The target is Cupin, from Actinomycetes.

Target sequence: MDANSLTTLARTLLEQAHEVSSGRAAHNLHGGRGRRLQQTVIALVRGEKLKEHENPGEATLQVIEGRVELAAGEDFVTLSAGEHAVIPQQRHSLHAQEDSVVLLSLVNNH

Starting antibody Fv, with heavy (H:) and light (L:) chains each numbered sequentially: VH: QVQLVQSGAEVKKPGASVKVSCKAFGYTSTRYFIHWVRQAPGQGLEWVGWIEFGDGYANYAQKFQGRVTMTRDTSISTAYMELSRLRSDDTAVYYCARQLLTASYLDIWGQGTMVTVSS VL: DIQMTQSPSSVSASVGDRVTIACRASESIDDDVNWYQQRPGKAPQLLIYAASSLYSGVPSRFSGSGSGTDFTLTINSLQPEDFATYYCQQDFTKNPTFGGGTKLEIK

Predicted starting complex, target first:
Amino acid sequence: MDANSLTTLARTLLEQAHEVSSGRAAHNLHGGRGRRLQQTVIALVRGEKLKEHENPGEATLQVIEGRVELAAGEDFVTLSAGEHAVIPQQRHSLHAQEDSVVLLSLVNNH
Amino acid sequence: QVQLVQSGAEVKKPGASVKVSCKAFGYTSTRYFIHWVRQAPGQGLEWVGWIEFGDGYANYAQKFQGRVTMTRDTSISTAYMELSRLRSDDTAVYYCARQLLTASYLDIWGQGTMVTVSS
Amino acid sequence: DIQMTQSPSSVSASVGDRVTIACRASESIDDDVNWYQQRPGKAPQLLIYAASSLYSGVPSRFSGSGSGTDFTLTINSLQPEDFATYYCQQDFTKNPTFGGGTKLEIK
């Protein structure tokens, strides 16, 4: 079994995010076709956002670096490095209040 | 009803500065951005920048870097845009517009503020 | 910055006509396009968001489509109040940009 440095990956992804116009970069840490558990590391430059339109099912968000705001409807929570939240099973959005890196984990039921 | 009300028209000479205000009514949250968008006479819309009303972080179009400053006062629900070293091609109507943190579009627009720069 | 190119720059049409306005992005931007209407002397107003979603209170004769780089706004059965200037705007990045506008004039 192989270990991954989330700290090193976070630094690399933030560098990549700064090099592209979208201000975002992602890396599939675990998952793919045929796997239920999906884990993606996402870097966002300060001020960038990640829109989610669909209900993600069972999903969690964990902040590796920086600070983000997770919003769903009128509810919101601010998360800093080392903090975790269960993502509501509804439409939500994510705003980077600093250069940030998050770990998104979700369960793909098909 | 939510609305944005802007300060009145300004006439300035080249080299001066102008500060336009945008006051929000009917919405007490700080969870939004205020964008500034200008429109020269007979021309299209040009994005100047935005400020996140909650923490005061501002992001500017590169064209305006070094000449524009966006601020806000949360106690009176008011955002400001200051543009310095004015020149004649800064003559335009300046709009403020709201983006809720949960959205990406501009849903409410101020009435606009005419800024005229002439010698 | 992402450039948004609108065409045509102006169009003349009659009440009851169907009009299609195009917007092209300089790079792929998913469906992150909004459409605004600006009547003479007024501030812009939102019509369409996320390329095809109708904003609350907007008449159903307005529709949007597209993804990637090519987007369209369609107005079915033009009404007198539809003679205005229309702008697309990308919100894919934190630095949104507007198209140059399309002026819709009565024939």
């Amino acid at each position: 079994m192989d270990a991954n440095s989330l700290t090193t990956l976070a630094r690399t992804l933030l560098e990549q995010a700064h090099e592209v116009s979208s201000g975002r970069a992602a890396h599939n840490l675990h998952g793919g076709r045929g796997r239920r558990l999906q884990q993606t590391v996402i870097a966002l430059v300060r001020g960038e956002k990640l829109k989610e339109h669909e209900n993600p099912g069972e999903a969690t968000l964990q902040v590796i670096e920086g600070r983000v705001e997770l919003a769903a409807g009128e509810d919101f929570v601010t998360l800093s490095a080392g903090e975790h939240a269960v993502i509501p099973q509804q439409r939500h959005s994510l705003h980077a209040q600093e250069d940030s890196v998050v770990l998104l984990s979700l369960v793909n039921n098909h | 009803q939510v609305q944005l009300v802007q300060s009145g028209a300004e006439v300035k000479k080249p080299g001066a500065s102008v500060k336009v205000s945008c006051k929000a009514f009917g919405y007490t949250s700080t969870r939004y951005f205020i964008h500034w968008v200008r429109q020269a006479p007979g021309q299209g819309l040009e994005w100047v920048g935005w400020i996140e009303f909650g923490d005061g972080y501002a992001n500017y179009a590169q064209k305006f870097q070094g000449r524009v400053t966006m601020t806000r006062d949360t106690s009176i629900s008011t955002a400001y845009m200051e543009l310095s070293r004015l020149r004649s091609d800064d003559t335009a109507v300046y709009y403020c517009a709201r983006q809720l943190l949960t959205a990406s579009y501009l849903d409410i627009w101020g009435q606009g503020t005419m800024v005229t720069v002439s010698s | 910055d992402i450039q948004m190119t609108q065409s045509p720059s102006s169009v003349s049409a009659s009440v009851g006509d169907r009009v299609t306005i195009a917007c092209r992005a300089s790079e792929s931007i998913d469906d992150d396009v909004n459409w605004y209407q600006q009547r003479p002397g007024k501030a812009p107003q939102l019509l369409i968001y996320a390329a095809s979603s109708l904003y609350s209170g907007v008449p159903s004769r307005f529709s949007g489509s597209g993804s990637g780089t090519d987007f369209t706004l369609t107005i079915n059965s033009l009404q007198p109040e539809d003679f205005a200037t229309y702008y697309c705007q990308q919100d894919f990045t934190k630095n949104p940009t507007f198209g140059g506008g399309t002026k819709l004039e009565i024939k």

All structures and binding effects described here are computed predictions, not laboratory measurements.

## Step 1: L:27

Swapping E to Y at position L:27, in CDR-L1, leaves predicted affinity about the same. The glutamate hydrogen-bonds to target S21, while the tyrosine finds no lasting partner. New backbone hydrogen bonds from H:L101 and H:A103 to target K49 may offset the loss. The starting design remains the running best.

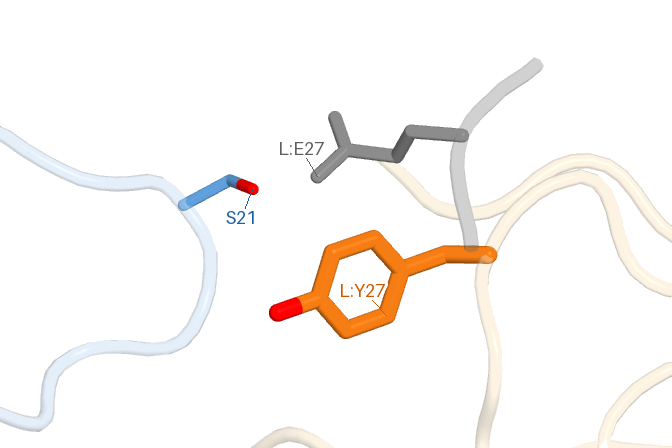
E to Y at L:27 beside target S21, with the old side chain gray, the new one orange and the target blue. Dashes in these pictures mark polar contacts in a single prediction; the text follows the consensus of the predictions, so the two can differ.

## Step 2: L:93

With T to Y at position L:93, in CDR-L3, the design ranks worse and is set aside. The threonine only grazes target S21, S22, E48 and K49, and the tyrosine cannot be placed reliably. A large ring may fit poorly here.

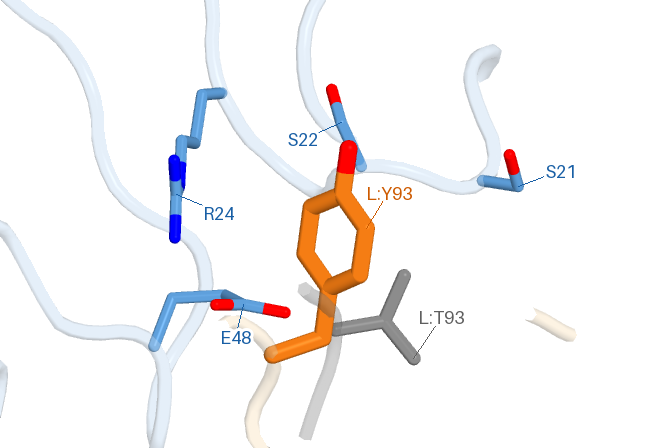
T to Y at L:93, with target S21, S22, R24 and E48.

## Step 3: H:31 and H:33

Two CDR-H1 swaps, R to T at position H:31 and F to L at position H:33, leave the ranking essentially unchanged. H:31 loses its salt bridge to target E69 but still rests against target F76, and H:33 no longer packs against target H95. Backbone hydrogen bonds from H:L101 and H:A103 to target K49 appear again, perhaps compensating. Neither swap is kept.

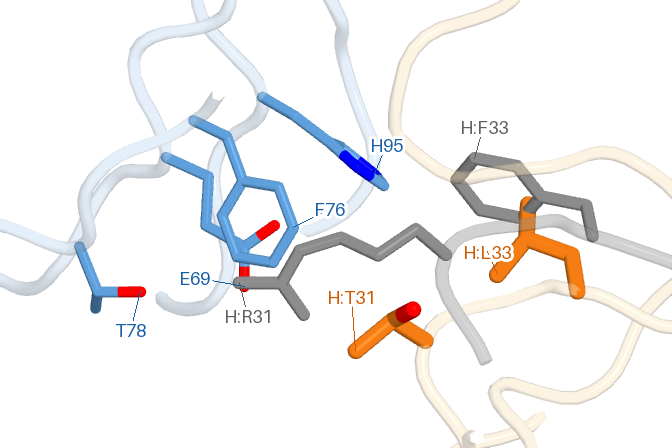
R to T at H:31 and F to L at H:33, with target E69, F76 and H95.

## Step 4: L:92

After F to Q at position L:92, in CDR-L3, predicted affinity falls sharply. The phenylalanine lies against target S22 and R24 and makes a backbone hydrogen bond to the latter. The glutamine's placement is uncertain, suggesting that a flexible polar chain cannot replace the ring's broad surface. Phenylalanine stays.

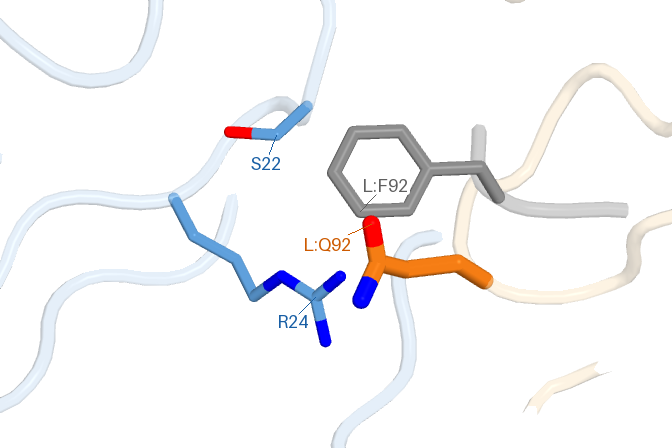
F to Q at L:92, with target S22 and R24.

## Step 5: H:31

The swap R to H at position H:31 ranks better and gives a new running best. Histidine keeps the packing against target F76 and trades the salt bridge to target E69 for a hydrogen bond. Its compact, polar ring may suit this pairing of aromatic and acidic neighbours.

Elsewhere, H:L101 now meets target F76, and H:E52 hydrogen-bonds to target Q97, though it also approaches the like charge of target E69.

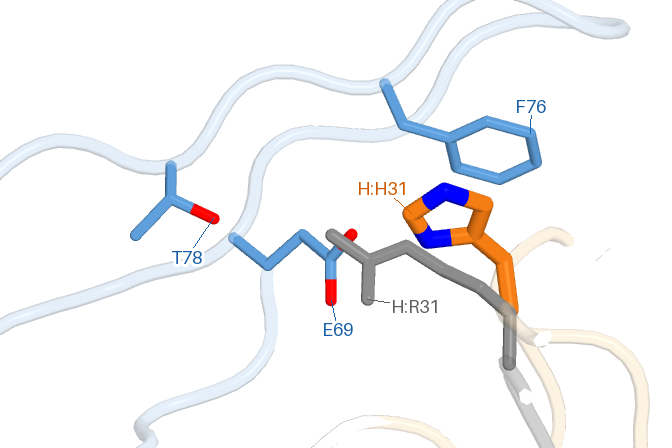
R to H at H:31, with target E69, F76 and T78.

## Step 6: L:49

Changing Y to L at position L:49, in the framework, makes no appreciable difference to the ranking. The tyrosine only brushes target R91 and the leucine makes no consistent contact, so there is probably little to lose. The swap is not kept.

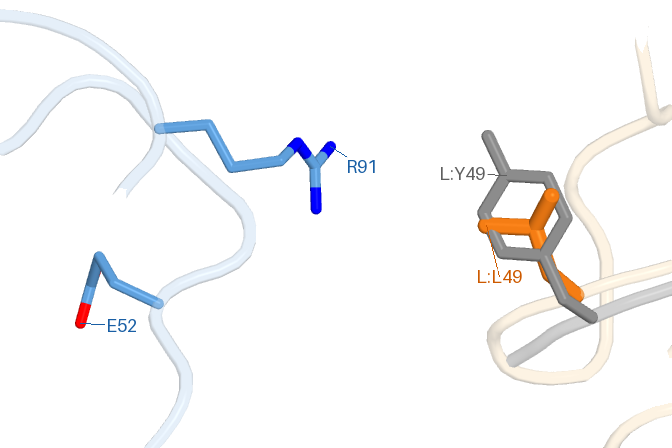
Y to L at L:49, with target E52 and R91.

## Step 7: H:102

With T to G at position H:102, in CDR-H3, predicted affinity holds roughly steady. Threonine sits against target A71, A72 and G73, whereas glycine only skims target E52, A71 and S93. H:L101 also loses a backbone hydrogen bond to target H95. The contacts do not explain why these losses are tolerated. The running best keeps threonine.

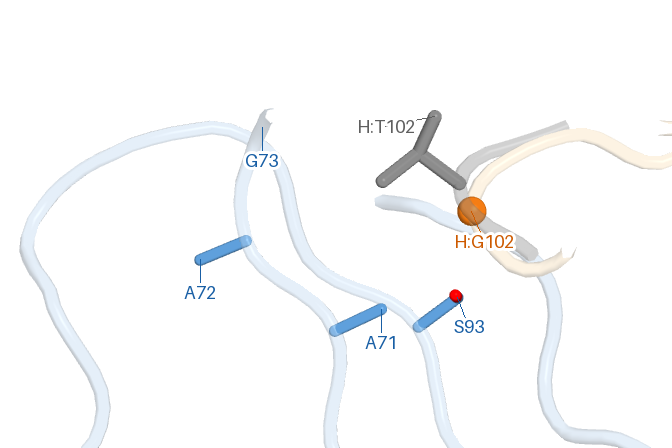
T to G at H:102, with target A71, A72, G73 and S93.

## Step 8: H:31

The variant with H to M at position H:31 ranks far worse and is dropped. Histidine engages target E69 and F76, while methionine takes no well-defined position. Losing the bond to target E69 is probably not the whole reason, since threonine also lacks it in step 3. A long, nonpolar chain may simply suit this site poorly.

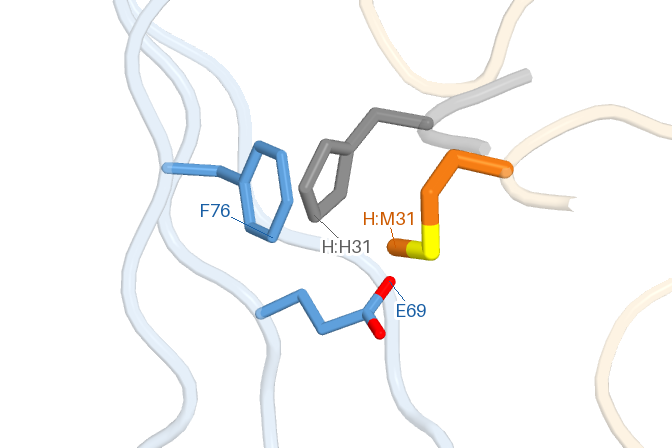
H to M at H:31, with target E69 and F76.

## Step 9: H:28 and L:92

Pairing T to N at position H:28, in CDR-H1, with F to D at position L:92 makes predicted affinity fall steeply. Neither residue at H:28 holds a contact with the target. L:D92 keeps the backbone hydrogen bond to target R24 and adds a salt bridge to it, but loses the packing against target S22. Step 4 makes the missing ring the likelier cause, although the swaps are not tested separately. Both are discarded.

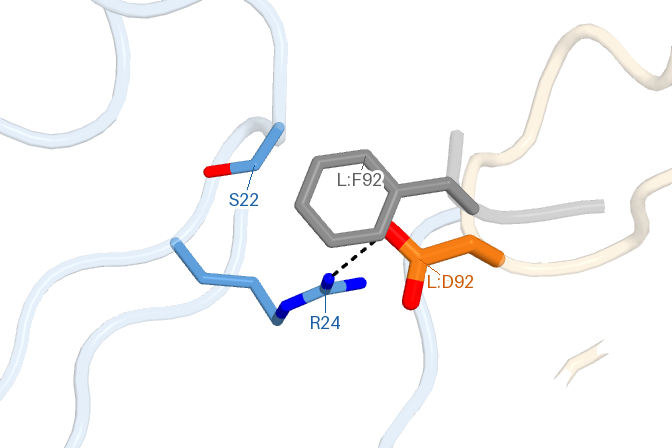
F to D at L:92, with target S22 and R24.

## Step 10: H:55 and H:57

In CDR-H2, D to Y at position H:55 comes with Y to Q at position H:57, and predicted affinity rises. The aspartate scarcely reaches target R67 and Q97, whereas the tyrosine lies against both, plausibly because a flat ring can cover their long side chains. H:57 leans on target R46 before and after, and L:K94 now sits near that arginine's like charge. The pair shares the credit and enters the running best.

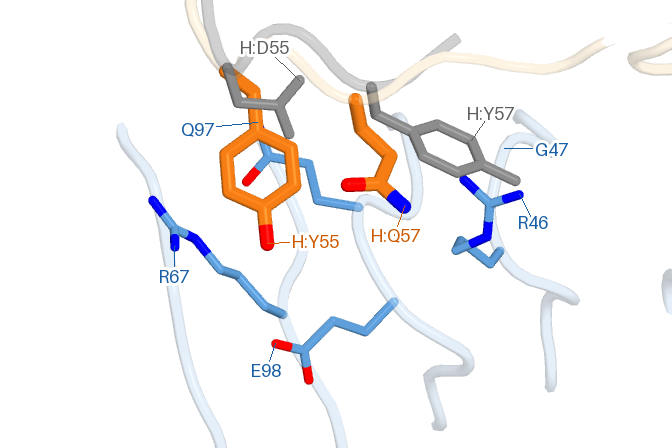
D to Y at H:55 and Y to Q at H:57, with target R46, R67 and Q97.

## Step 11: H:55

Swapping Y to R at position H:55 ranks worse, so tyrosine stays. Arginine still touches target Q97, but brings a positive charge close to target R67, where the ring had packed. H:Q57 also loses its contact with target R46. Repulsion and reduced packing probably both contribute.

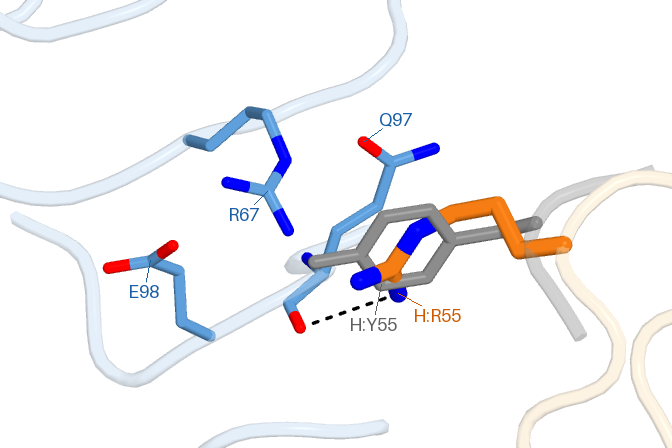
Y to R at H:55, with target R67, Q97 and E98.

## Step 12: L:93

With T to E at position L:93, predicted affinity falls. Glutamate settles against target S21, whereas threonine lightly touches target S21, S22 and E48. These contacts do not account for the drop, though an acid near target E48 could be unfavorable. Threonine is retained.

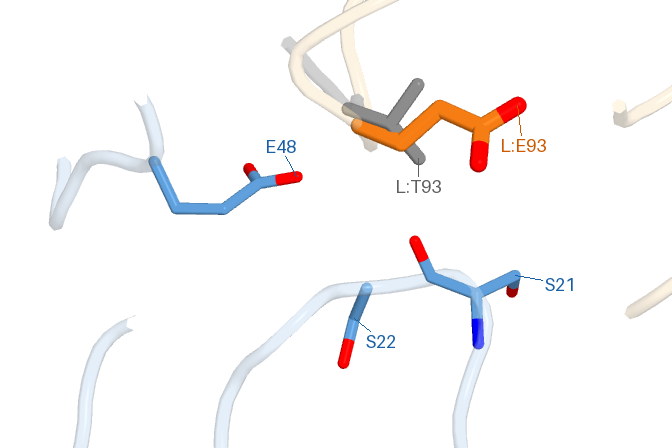
T to E at L:93, with target S21, S22 and E48.

## Step 13: H:57 and H:103

Together, Q to Y at position H:57 and A to E at position H:103, in CDR-H3, rank better and join the running best. The restored tyrosine rests on target R46, as the glutamine does. Alanine has no stable contact, but the longer, acidic glutamate forms a salt bridge with target R91.

H:Y55 also gains a hydrogen bond to target E98, and the charge of L:K94 is no longer close to that of target R46. Any of these changes could help, so neither swap can be credited alone.

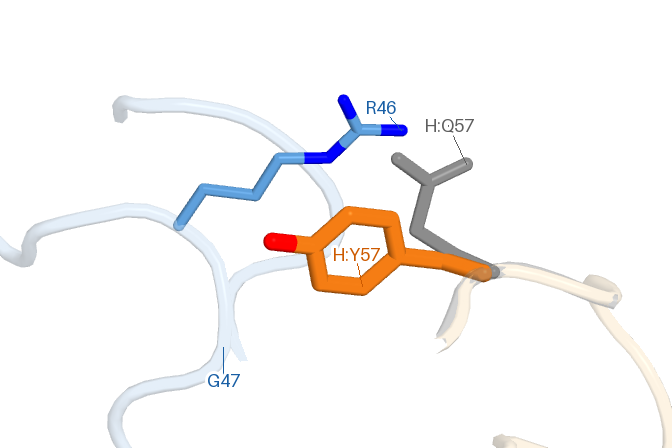
Q to Y at H:57, with target R46 and G47.

## Step 14: H:55

Reverting Y to D at position H:55 lowers predicted affinity and is not carried forward. The packing against target R67 and Q97 and the hydrogen bond to target E98 give way to a glancing touch on target Q97. This single swap shows that the tyrosine itself contributes. Aspartate has a charge that complements target R67 but seems too short to use it.

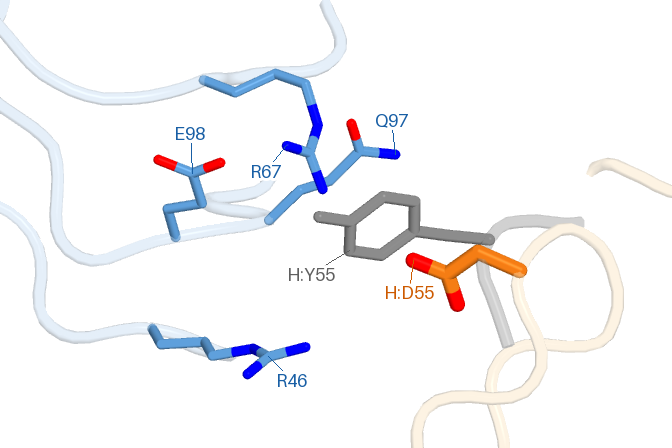
Y to D at H:55, with target R46, R67, Q97 and E98.

## Step 15: H:31 and L:94

Combining H to V at position H:31 with K to Y at position L:94, in CDR-L3, ranks much worse. In the running best, the histidine contacts target E69 and F76. The lysine runs along target G47 and E48, hydrogen-bonds to the backbone of target R46 and makes a backbone hydrogen bond to target E48. Neither replacement can be modelled with confidence, so either or both may be responsible. Both are dropped.

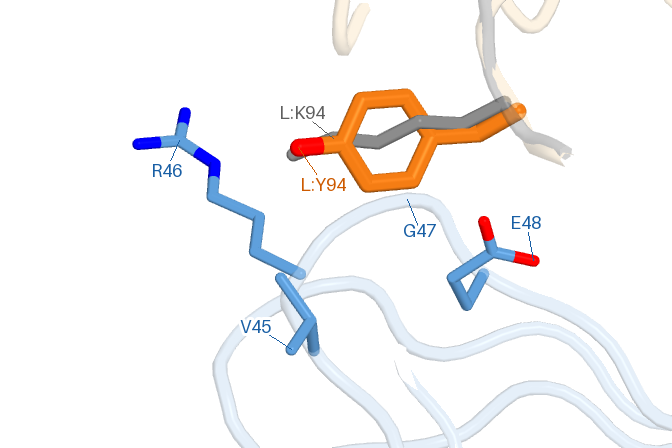
K to Y at L:94, with target V45, R46, G47 and E48.

## Step 16: H:102 and L:91

When T to F at position H:102 accompanies D to N at position L:91, in CDR-L3, predicted affinity falls. Phenylalanine keeps contact with target G73 but loses target A71. Neutral asparagine gives up the salt bridge to target K51 and hydrogen-bonds to target K49 instead. The lost charge is a plausible cause, but tolerance of glycine at H:102 says little about room for a ring. Neither swap is kept.

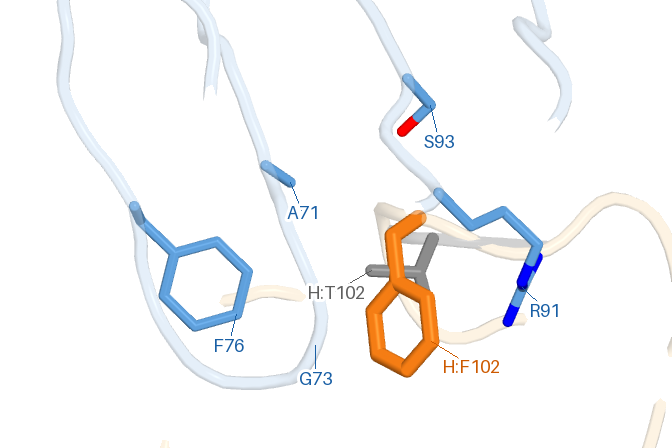
T to F at H:102, with target A71, G73, F76, R91 and S93.

## Step 17: H:57 and L:91

The design with Y to Q at position H:57 and D to E at position L:91 ranks worse, leaving the running best unchanged. Glutamine stays against target R46 and adds a hydrogen bond to the backbone of target Q97. Glutamate keeps the salt bridge to target K51 and gains a salt bridge and a backbone hydrogen bond to target K49.

Meanwhile, H:Y55 loses its hydrogen bond to target E98. That bond appears alongside H:Y57 in step 13, hinting that one tyrosine positions the other, though the two swaps' effects remain unseparated.

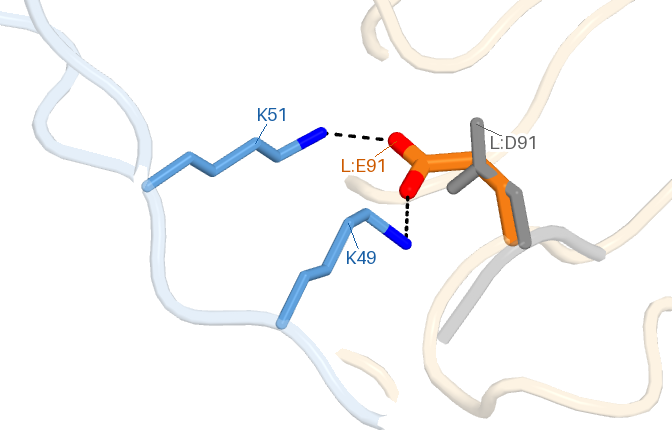
D to E at L:91, with target K49 and K51.

## The overall best design

The design from step 13 ranks far better than the start, and its interface is predicted with confidence. It carries R to H at position H:31, D to Y at position H:55 and A to E at position H:103.

Its sequence: VH: QVQLVQSGAEVKKPGASVKVSCKAFGYTSTHYFIHWVRQAPGQGLEWVGWIEFGYGYANYAQKFQGRVTMTRDTSISTAYMELSRLRSDDTAVYYCARQLLTESYLDIWGQGTMVTVSS VL: DIQMTQSPSSVSASVGDRVTIACRASESIDDDVNWYQQRPGKAPQLLIYAASSLYSGVPSRFSGSGSGTDFTLTINSLQPEDFATYYCQQDFTKNPTFGGGTKLEIK

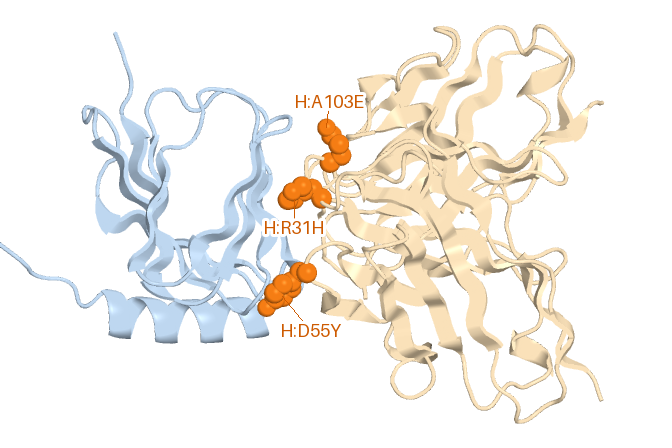
The whole complex, with the target pale blue, the binder pale orange and the side chains that differ from the start as orange spheres.

## What this target wants

The predictions most clearly favor rings at three positions: histidine at H:31 against target E69 and F76, tyrosine at H:55 against target R67, Q97 and E98, and phenylalanine at L:92 beside target S22 and R24.

With less direct support, they favor acids facing the target's basic residues: L:D91 and the untested L:D32 at target K51, and H:E103 at target R91. Paired swaps likewise suggest keeping H:Y57 and L:K94 along target R46 to E48. H:L101, never varied, supplies nonpolar packing around target A71, F76 and H95.

The predictions argue against methionine at H:31, arginine or aspartate at H:55, polar replacements for the ring at L:92, and bulky or acidic residues at L:93. Overall, they favor preserving ring packing, since added salt bridges do not reliably raise predicted affinity when a ring is given up.